Client: This site mixes greasy and aromatic helical surface with charges of both signs. How does a nanobody cover the nonpolar parts while giving the charges suitable partners? The target is a B12-binding domain-containing protein from Actinomycetes, possibly just one domain of it.

Target sequence: MTPEEILRGLYDETLVGNGPRVLELTHEALGQGMEPQTLLFDALIPSLEEVGARFERGDFFVPEMLVAGRAMAGAMEVLRPLLADTGVETVGTFLMGTVKGDVHDIGKNLVNIML

Starting nanobody: QVQLQESGGGLVQAGGSLRLSCAASGSIFSVSSVGWYRQAPGKEREFVAGILVVDVTNYADSVKGRFTISRDNAKNTVYLQMNSLKPEDTAVYYCAVLRGGGGFRKLRNPDNLDYWGQGTQVTVSS

Backbone model:
Amino acid sequence: MTPEEILRGLYDETLVGNGPRVLELTHEALGQGMEPQTLLFDALIPSLEEVGARFERGDFFVPEMLVAGRAMAGAMEVLRPLLADTGVETVGTFLMGTVKGDVHDIGKNLVNIML
Amino acid sequence: QVQLQESGGGLVQAGGSLRLSCAASGSIFSVSSVGWYRQAPGKEREFVAGILVVDVTNYADSVKGRFTISRDNAKNTVYLQMNSLKPEDTAVYYCAVLRGGGGFRKLRNPDNLDYWGQGTQVTVSS
């Protein structure tokens, strides 16, 4: 798969909560040498921001946010150790809230945690 | 080496519209995040709009709802549709490319951009 196809897949599959596929794409990306911060900032985080936007519009509800959050959490188990060398330690705090089903203000909390 | 060229600037009355184009000398837009920036006289260059590889967009608050960024990878071109223009939109507009990851966090800071265009002047008369 090309890097563009991987990023689009990560975005789309996270949005619908397909955790197994998100994990496959994460491993594929890393296996071909893509940077973990690229996966995070260019696909995974934008996907969760869209989940939050859909929830705010009334197009998504709590179940959709929970499955998307779980999908991203699966990817983050792989990515977090690799990201520790890049200075993005606050991302873990954001994801813990999502994993526990605390999805209130996901879109608002994303910006505040990313530093 | 990548070259970026902006076009479509000009003089327009307040309330009018312009469409800016940014053409690249390579297939860089299919693999890069792209931003539009502007610099008014005596001001620092500021973020206007950005688009990620996955086509997610982000806008400065001052232009949200009026400006639309889009990409045509087949033409290797990024666009900025500017509607409901105001005199405060008067500036030189630049496109720039971010290589590597960083998303909108990096794209929103002009100091993070790798390749810049020459700029195109937009003047909005009252």

Consultant: The structures are computed, and every verdict on binding is a prediction from a modelled interface, not a measurement. Numbering runs sequentially along each chain, with no antibody scheme.

In the binder's CDR2, Leu52 rests against target Pro46, and Val56 against target Tyr11 and Pro46. Binder Val53 meets target Glu4 and Leu7, while binder Val54 lies against target Leu7, Arg8 and Tyr11. Target Arg8 hydrogen-bonds to the Val53 backbone and forms a salt bridge with binder Asp55, although framework Arg71 puts a like charge nearby. In CDR3, the backbones of Gly101 and Gly103 hydrogen-bond to target Thr38 and Asp42, respectively.

Client: The first round is p.Leu52Phe/p.Gly101Gln. What happens?

Consultant: The modelled interaction gets much weaker, so the starting design remains the current lead. Leu52 has its contact with target Pro46 and Gly101 its bond to target Thr38, but the variant cannot be placed reliably. Either larger side chain might crowd the interface.

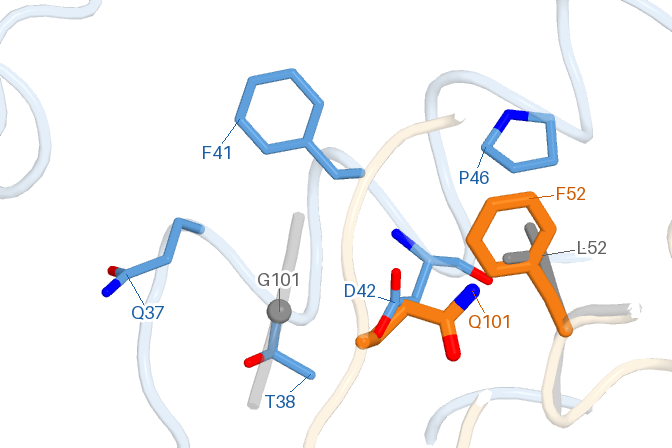
Close-up of p.Leu52Phe/p.Gly101Gln laid onto the earlier pose, with old side chains gray, new ones orange, and target residues, including Thr38 and Pro46, blue. In every panel, a dashed line is a polar contact in that particular model; some don't hold up in repeat predictions, and the text doesn't count them.

Client: What about p.Val54Glu/p.Gly103Ala?

Consultant: This pair is predicted to be very damaging. Val54's packing and Gly103's bond to target Asp42 give way to an uncertain binding position. Burying a carboxylate may be costly even near target Arg8, and alanine may strain the loop, but the effects are not separated here.

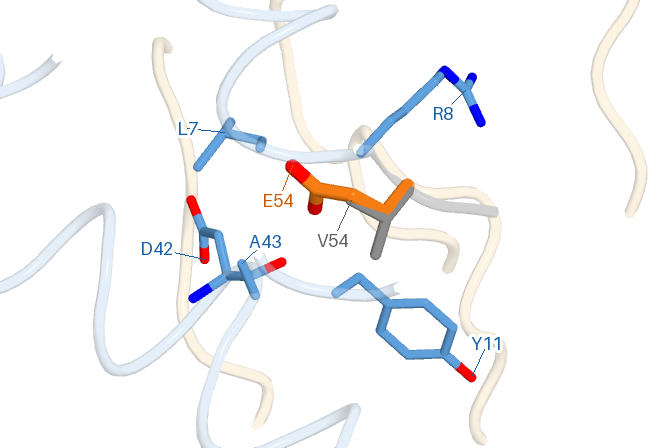
The p.Val54Glu change overlaid on the earlier pose, near target Leu7, Arg8 and Tyr11.

Client: And p.Asp55Gly/p.Gly100Phe?

Consultant: The modelled interaction gets weaker. The pair removes the carboxylate that bridges to target Arg8 and adds a ring where Gly100 only grazes target Asp42. Losing the salt bridge is a plausible cause, though there is no dependable structure to tell.

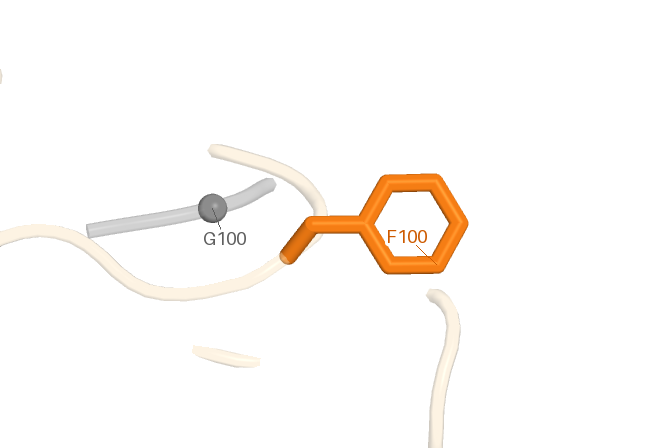
The p.Gly100Phe change on the earlier pose, with no target residue near enough to draw.

Client: How does p.Val56Ser/p.Gly100Ser fare?

Consultant: It is predicted to be helpful, and both serines enter the current lead. Ser56 only brushes target Tyr11 and Pro46, where valine sits closely, and Ser100 loses glycine's faint touch on target Asp42. The contacts do not explain the gain, and neither change can take the credit alone.

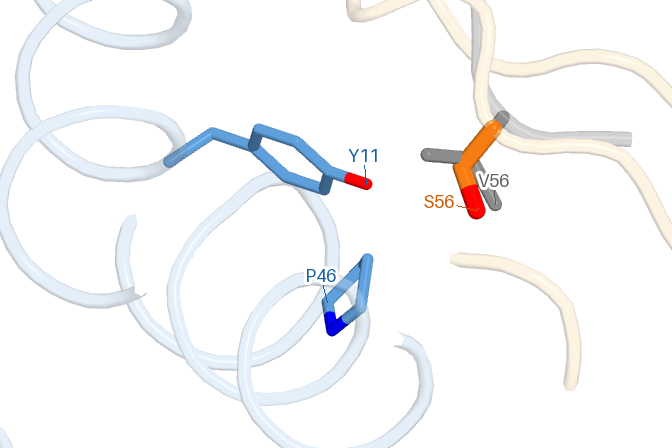
The p.Val56Ser change beside target Tyr11 and Pro46.

Client: What does p.Asn58Lys do?

Consultant: The modelled interaction gets stronger, and the lysine is carried forward. Asn58, in CDR2, has no lasting target contact, whereas Lys58 forms a salt bridge with target Glu49. The longer, positive side chain probably helps by reaching an acid that asparagine leaves unengaged.

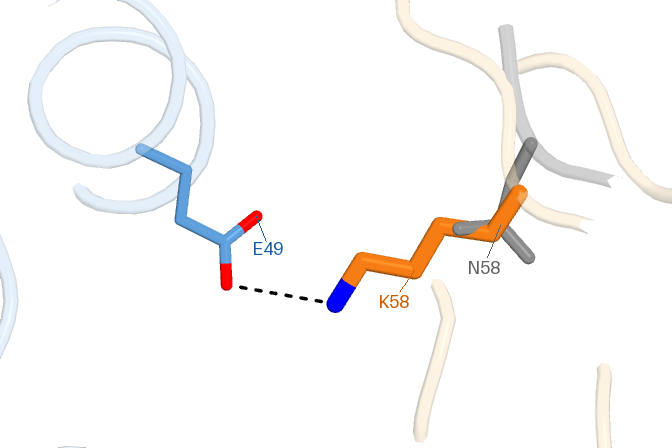
The p.Asn58Lys change with target Glu49.

Client: What about p.Gly103Ala by itself?

Consultant: It is predicted to be severely harmful. The backbone hydrogen bond to target Asp42 disappears, and alanine only skims target Phe41 and Asp42. Glycine permits close approaches and backbone angles that other residues disfavor, so even a methyl group may disrupt this part of CDR3.

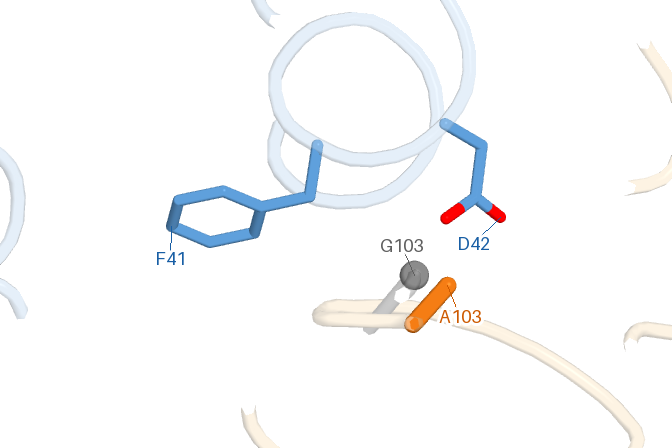
The p.Gly103Ala change near target Phe41 and Asp42.

Client: And in combination, as p.Gly102Arg/p.Gly103Ala?

Consultant: The modelled interaction is far weaker than the current lead's. Gly102 lightly touches target Phe41 and Asp42; arginine brushes target Glu35, Thr38 and Asp42 without forming a salt bridge. Ala103 again lacks the backbone bond, and a positive charge near acids apparently cannot compensate.

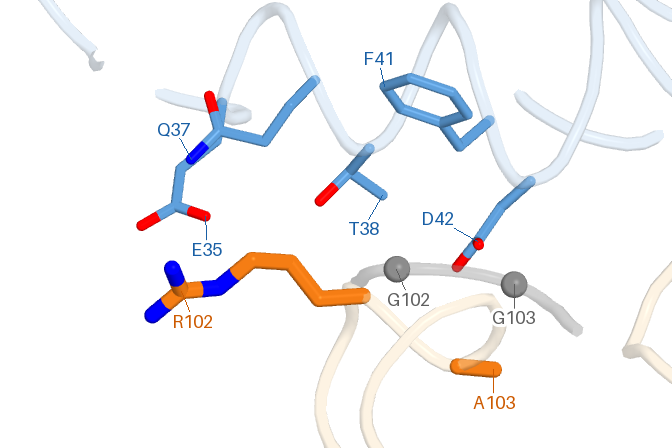
The p.Gly102Arg/p.Gly103Ala pair with target Glu35, Thr38, Phe41 and Asp42.

Client: What comes of p.Leu52Phe/p.Ser100His?

Consultant: The pair is predicted to be highly damaging. Leu52 lies against target Pro46 and Ser100 has no stable partner, while the variant's placement is unresolved. Both pairs containing Phe52 fare badly, which suggests that the ring fits poorly, without isolating it.

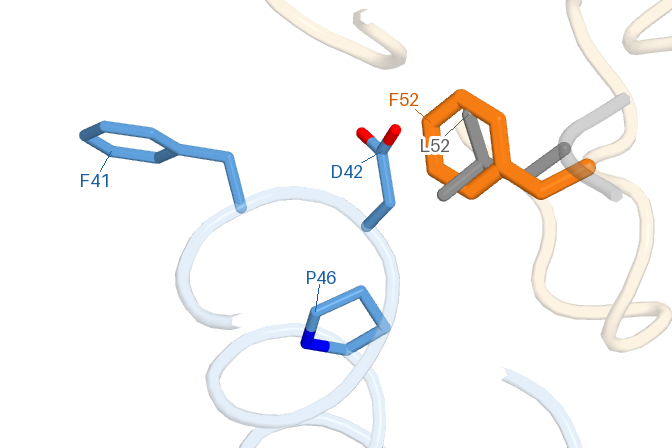
The p.Leu52Phe change beside target Phe41, Asp42 and Pro46.

Client: How about p.Val54Ile?

Consultant: The modelled interaction weakens sharply. Isoleucine keeps valine's contacts with target Leu7, Arg8 and Tyr11 and adds Pro46, so the contacts alone do not account for the loss. Perhaps valine already fills the space, and an extra carbon pushes its neighbors out of position.

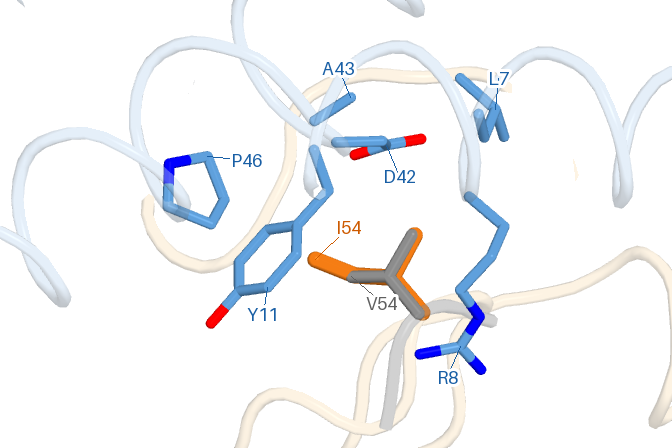
The p.Val54Ile change among target Leu7, Arg8, Tyr11 and Pro46.

Client: What is the prediction for p.Gly103Asp?

Consultant: It is predicted to be very harmful. In place of glycine's backbone bond to target Asp42, there is no trustworthy arrangement to inspect. The two acids may repel, but neutral alanine also does badly, so losing glycine is the likelier common cause.

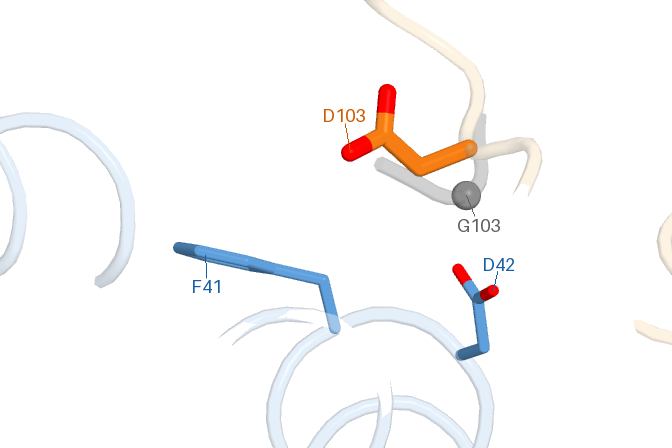
The p.Gly103Asp change with target Phe41 and Asp42.

Client: And p.Lys58His/p.Arg105Trp?

Consultant: Here the modelled interaction gets much weaker. In the current lead, Lys58 pairs with target Glu49, and CDR3's Arg105 lies against target Phe41 and Phe94; the variant's contacts are uncertain. Shorter, mostly neutral histidine may forfeit the salt bridge, tryptophan may be too bulky, or both.

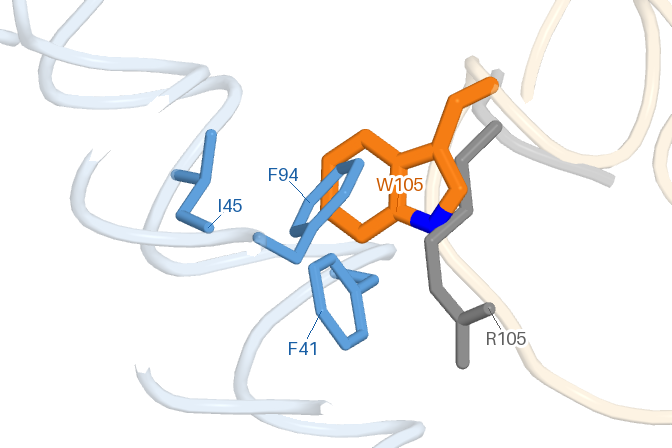
The p.Arg105Trp change laid onto the earlier pose, near target Phe41, Ile45 and Phe94.

Client: What follows from p.Ser100Ala/p.Gly103Asn?

Consultant: This round is predicted to be strongly damaging. Ser100 has no regular contact to lose, whereas Gly103 bonds to target Asp42, and the variant finds no convincing fit. Suspicion falls on Asn103, given the single changes at that position.

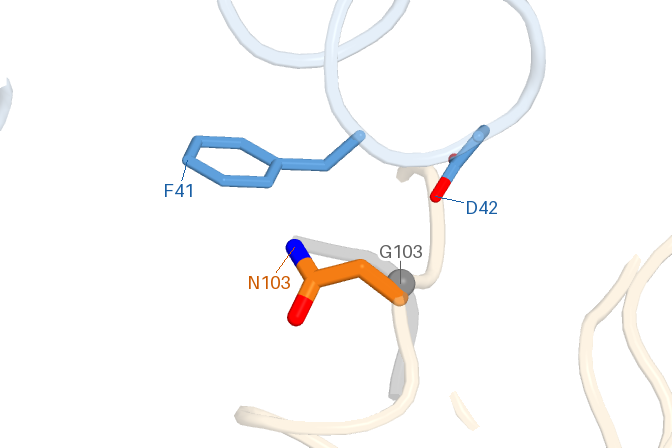
The p.Gly103Asn change overlaid on the earlier pose, by target Phe41 and Asp42.

Client: How does p.Ser100Val compare?

Consultant: It is predicted to be tolerated, with about the same result, so the current lead keeps serine. Valine settles against target Thr38 and Asp42, which serine does not steadily reach. Nonpolar contact with these polar residues may simply be worth little.

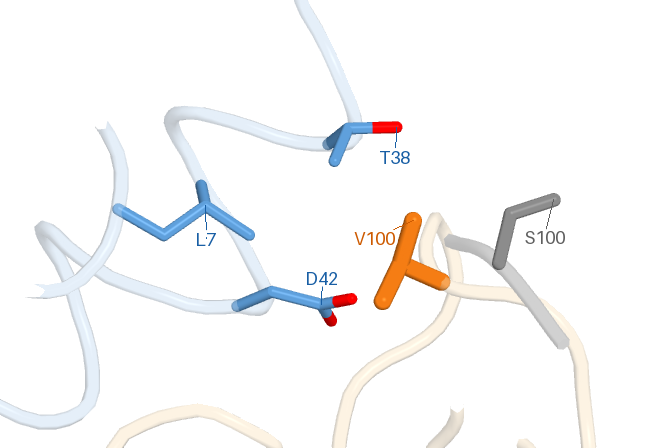
The p.Ser100Val change with target Leu7, Thr38 and Asp42.

Client: What about p.Leu52Thr/p.Ser100Arg?

Consultant: The modelled interaction becomes far weaker. Of the old residues, only Leu52 has a steady partner, target Pro46, and the new ones cannot be located with confidence. Smaller, more polar threonine may cover the proline ring poorly, though this round alone cannot clear arginine.

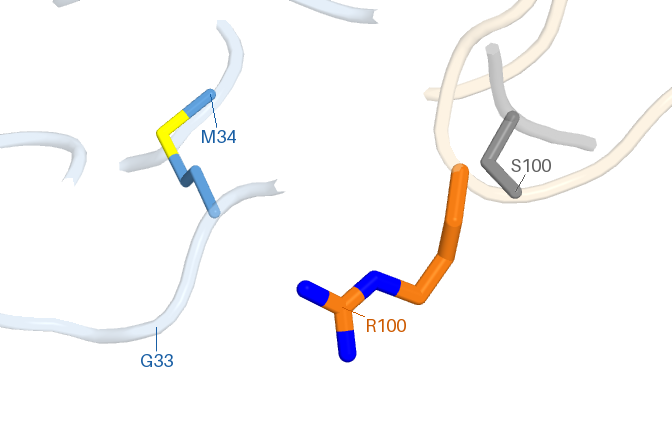
The p.Ser100Arg change near target Gly33 and Met34.

Client: And p.Ser30Gln/p.Ser100Arg?

Consultant: That is predicted to be harmless but no real gain, and neither change is kept. In CDR1, Gln30 grazes target Glu4 just as serine does, and position 100 still lacks a steady partner. Binder Val54 gains a backbone hydrogen bond to target Arg8, without evident benefit. Tolerance of Arg100 here points toward Thr52 as the previous round's problem.

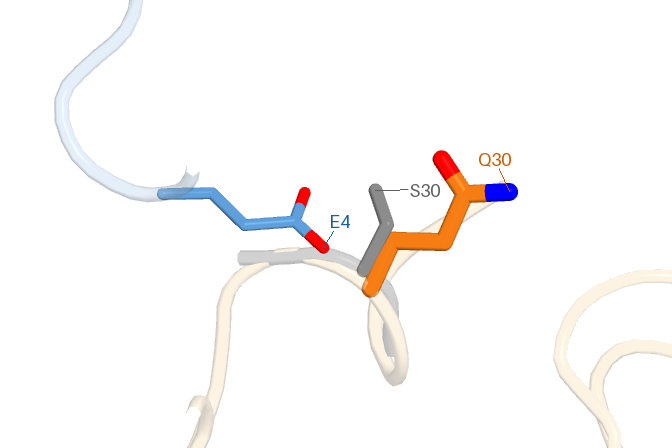
The p.Ser30Gln change beside target Glu4.

Client: What happens with p.Arg105Ser?

Consultant: The modelled interaction is essentially unchanged, and the current lead stands. Serine gives up arginine's packing against target Phe41 and Phe94. Possibly the value of that packing is offset by the cost of confining a long, charged side chain on a nonpolar patch.

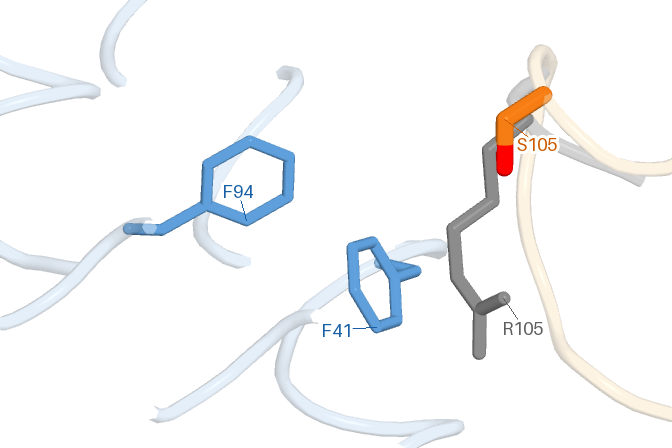
The p.Arg105Ser change with target Phe41 and Phe94.

Client: How does p.Ser33Asn/p.Arg105Val turn out?

Consultant: It is predicted to be advantageous, and both changes join the current lead. In CDR1, Asn33 hydrogen-bonds to target Asp42, where serine has no persistent contact. Val105 retains the packing against target Phe41 and Phe94 with a compact, uncharged side chain. Either or both could supply the gain.

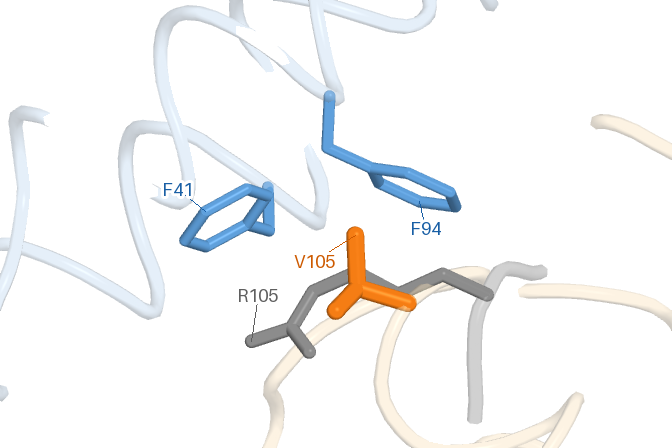
The p.Arg105Val change beside target Phe41 and Phe94.

Client: Which design is best overall?

Consultant: The one carrying p.Ser33Asn/p.Val56Ser/p.Asn58Lys/p.Gly100Ser/p.Arg105Val. Its modelled interaction is much stronger than the starting design's, and its interface is predicted with confidence.

Final sequence: QVQLQESGGGLVQAGGSLRLSCAASGSIFSVSNVGWYRQAPGKEREFVAGILVVDSTKYADSVKGRFTISRDNAKNTVYLQMNSLKPEDTAVYYCAVLRSGGGFVKLRNPDNLDYWGQGTQVTVSS

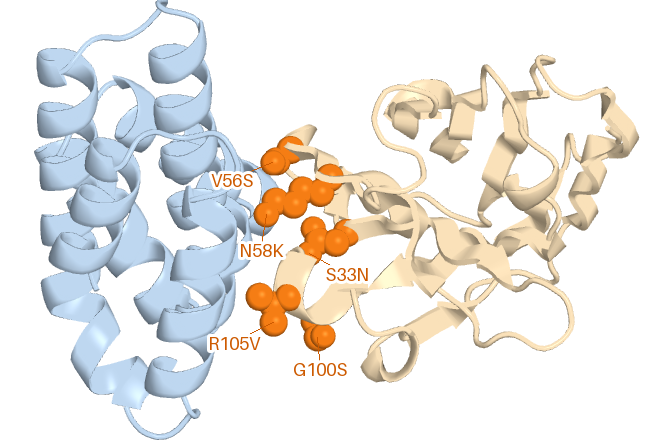
The whole final complex, with the target pale blue, the binder pale orange, and side chains that differ from the start as orange spheres.

Client: So what does this target want from a binder?

Consultant: The predictions favor closely sized aliphatic side chains in CDR2: Leu52 against target Pro46, and Val54 against target Leu7, Arg8 and Tyr11. Around them go complementary charges, Asp55 for target Arg8 and Lys58 for target Glu49, with the binder's Val53 backbone also bonding to that arginine.

They also favor hydrogen bonds to target Asp42, supplied in the final design by Asn33 and the backbones of Gly102 and Gly103. Binder Val105 suits target Phe41 and Phe94, although its benefit, like that of Asn33 or Ser56, is never isolated. Binder position 100 is permissive, accepting serine, valine or arginine.

The clearest things to avoid in the binder are replacing Gly103 and enlarging Val54, even to isoleucine. Paired changes also argue, less directly, against an aromatic or small polar residue at 52 and against giving up either salt bridge.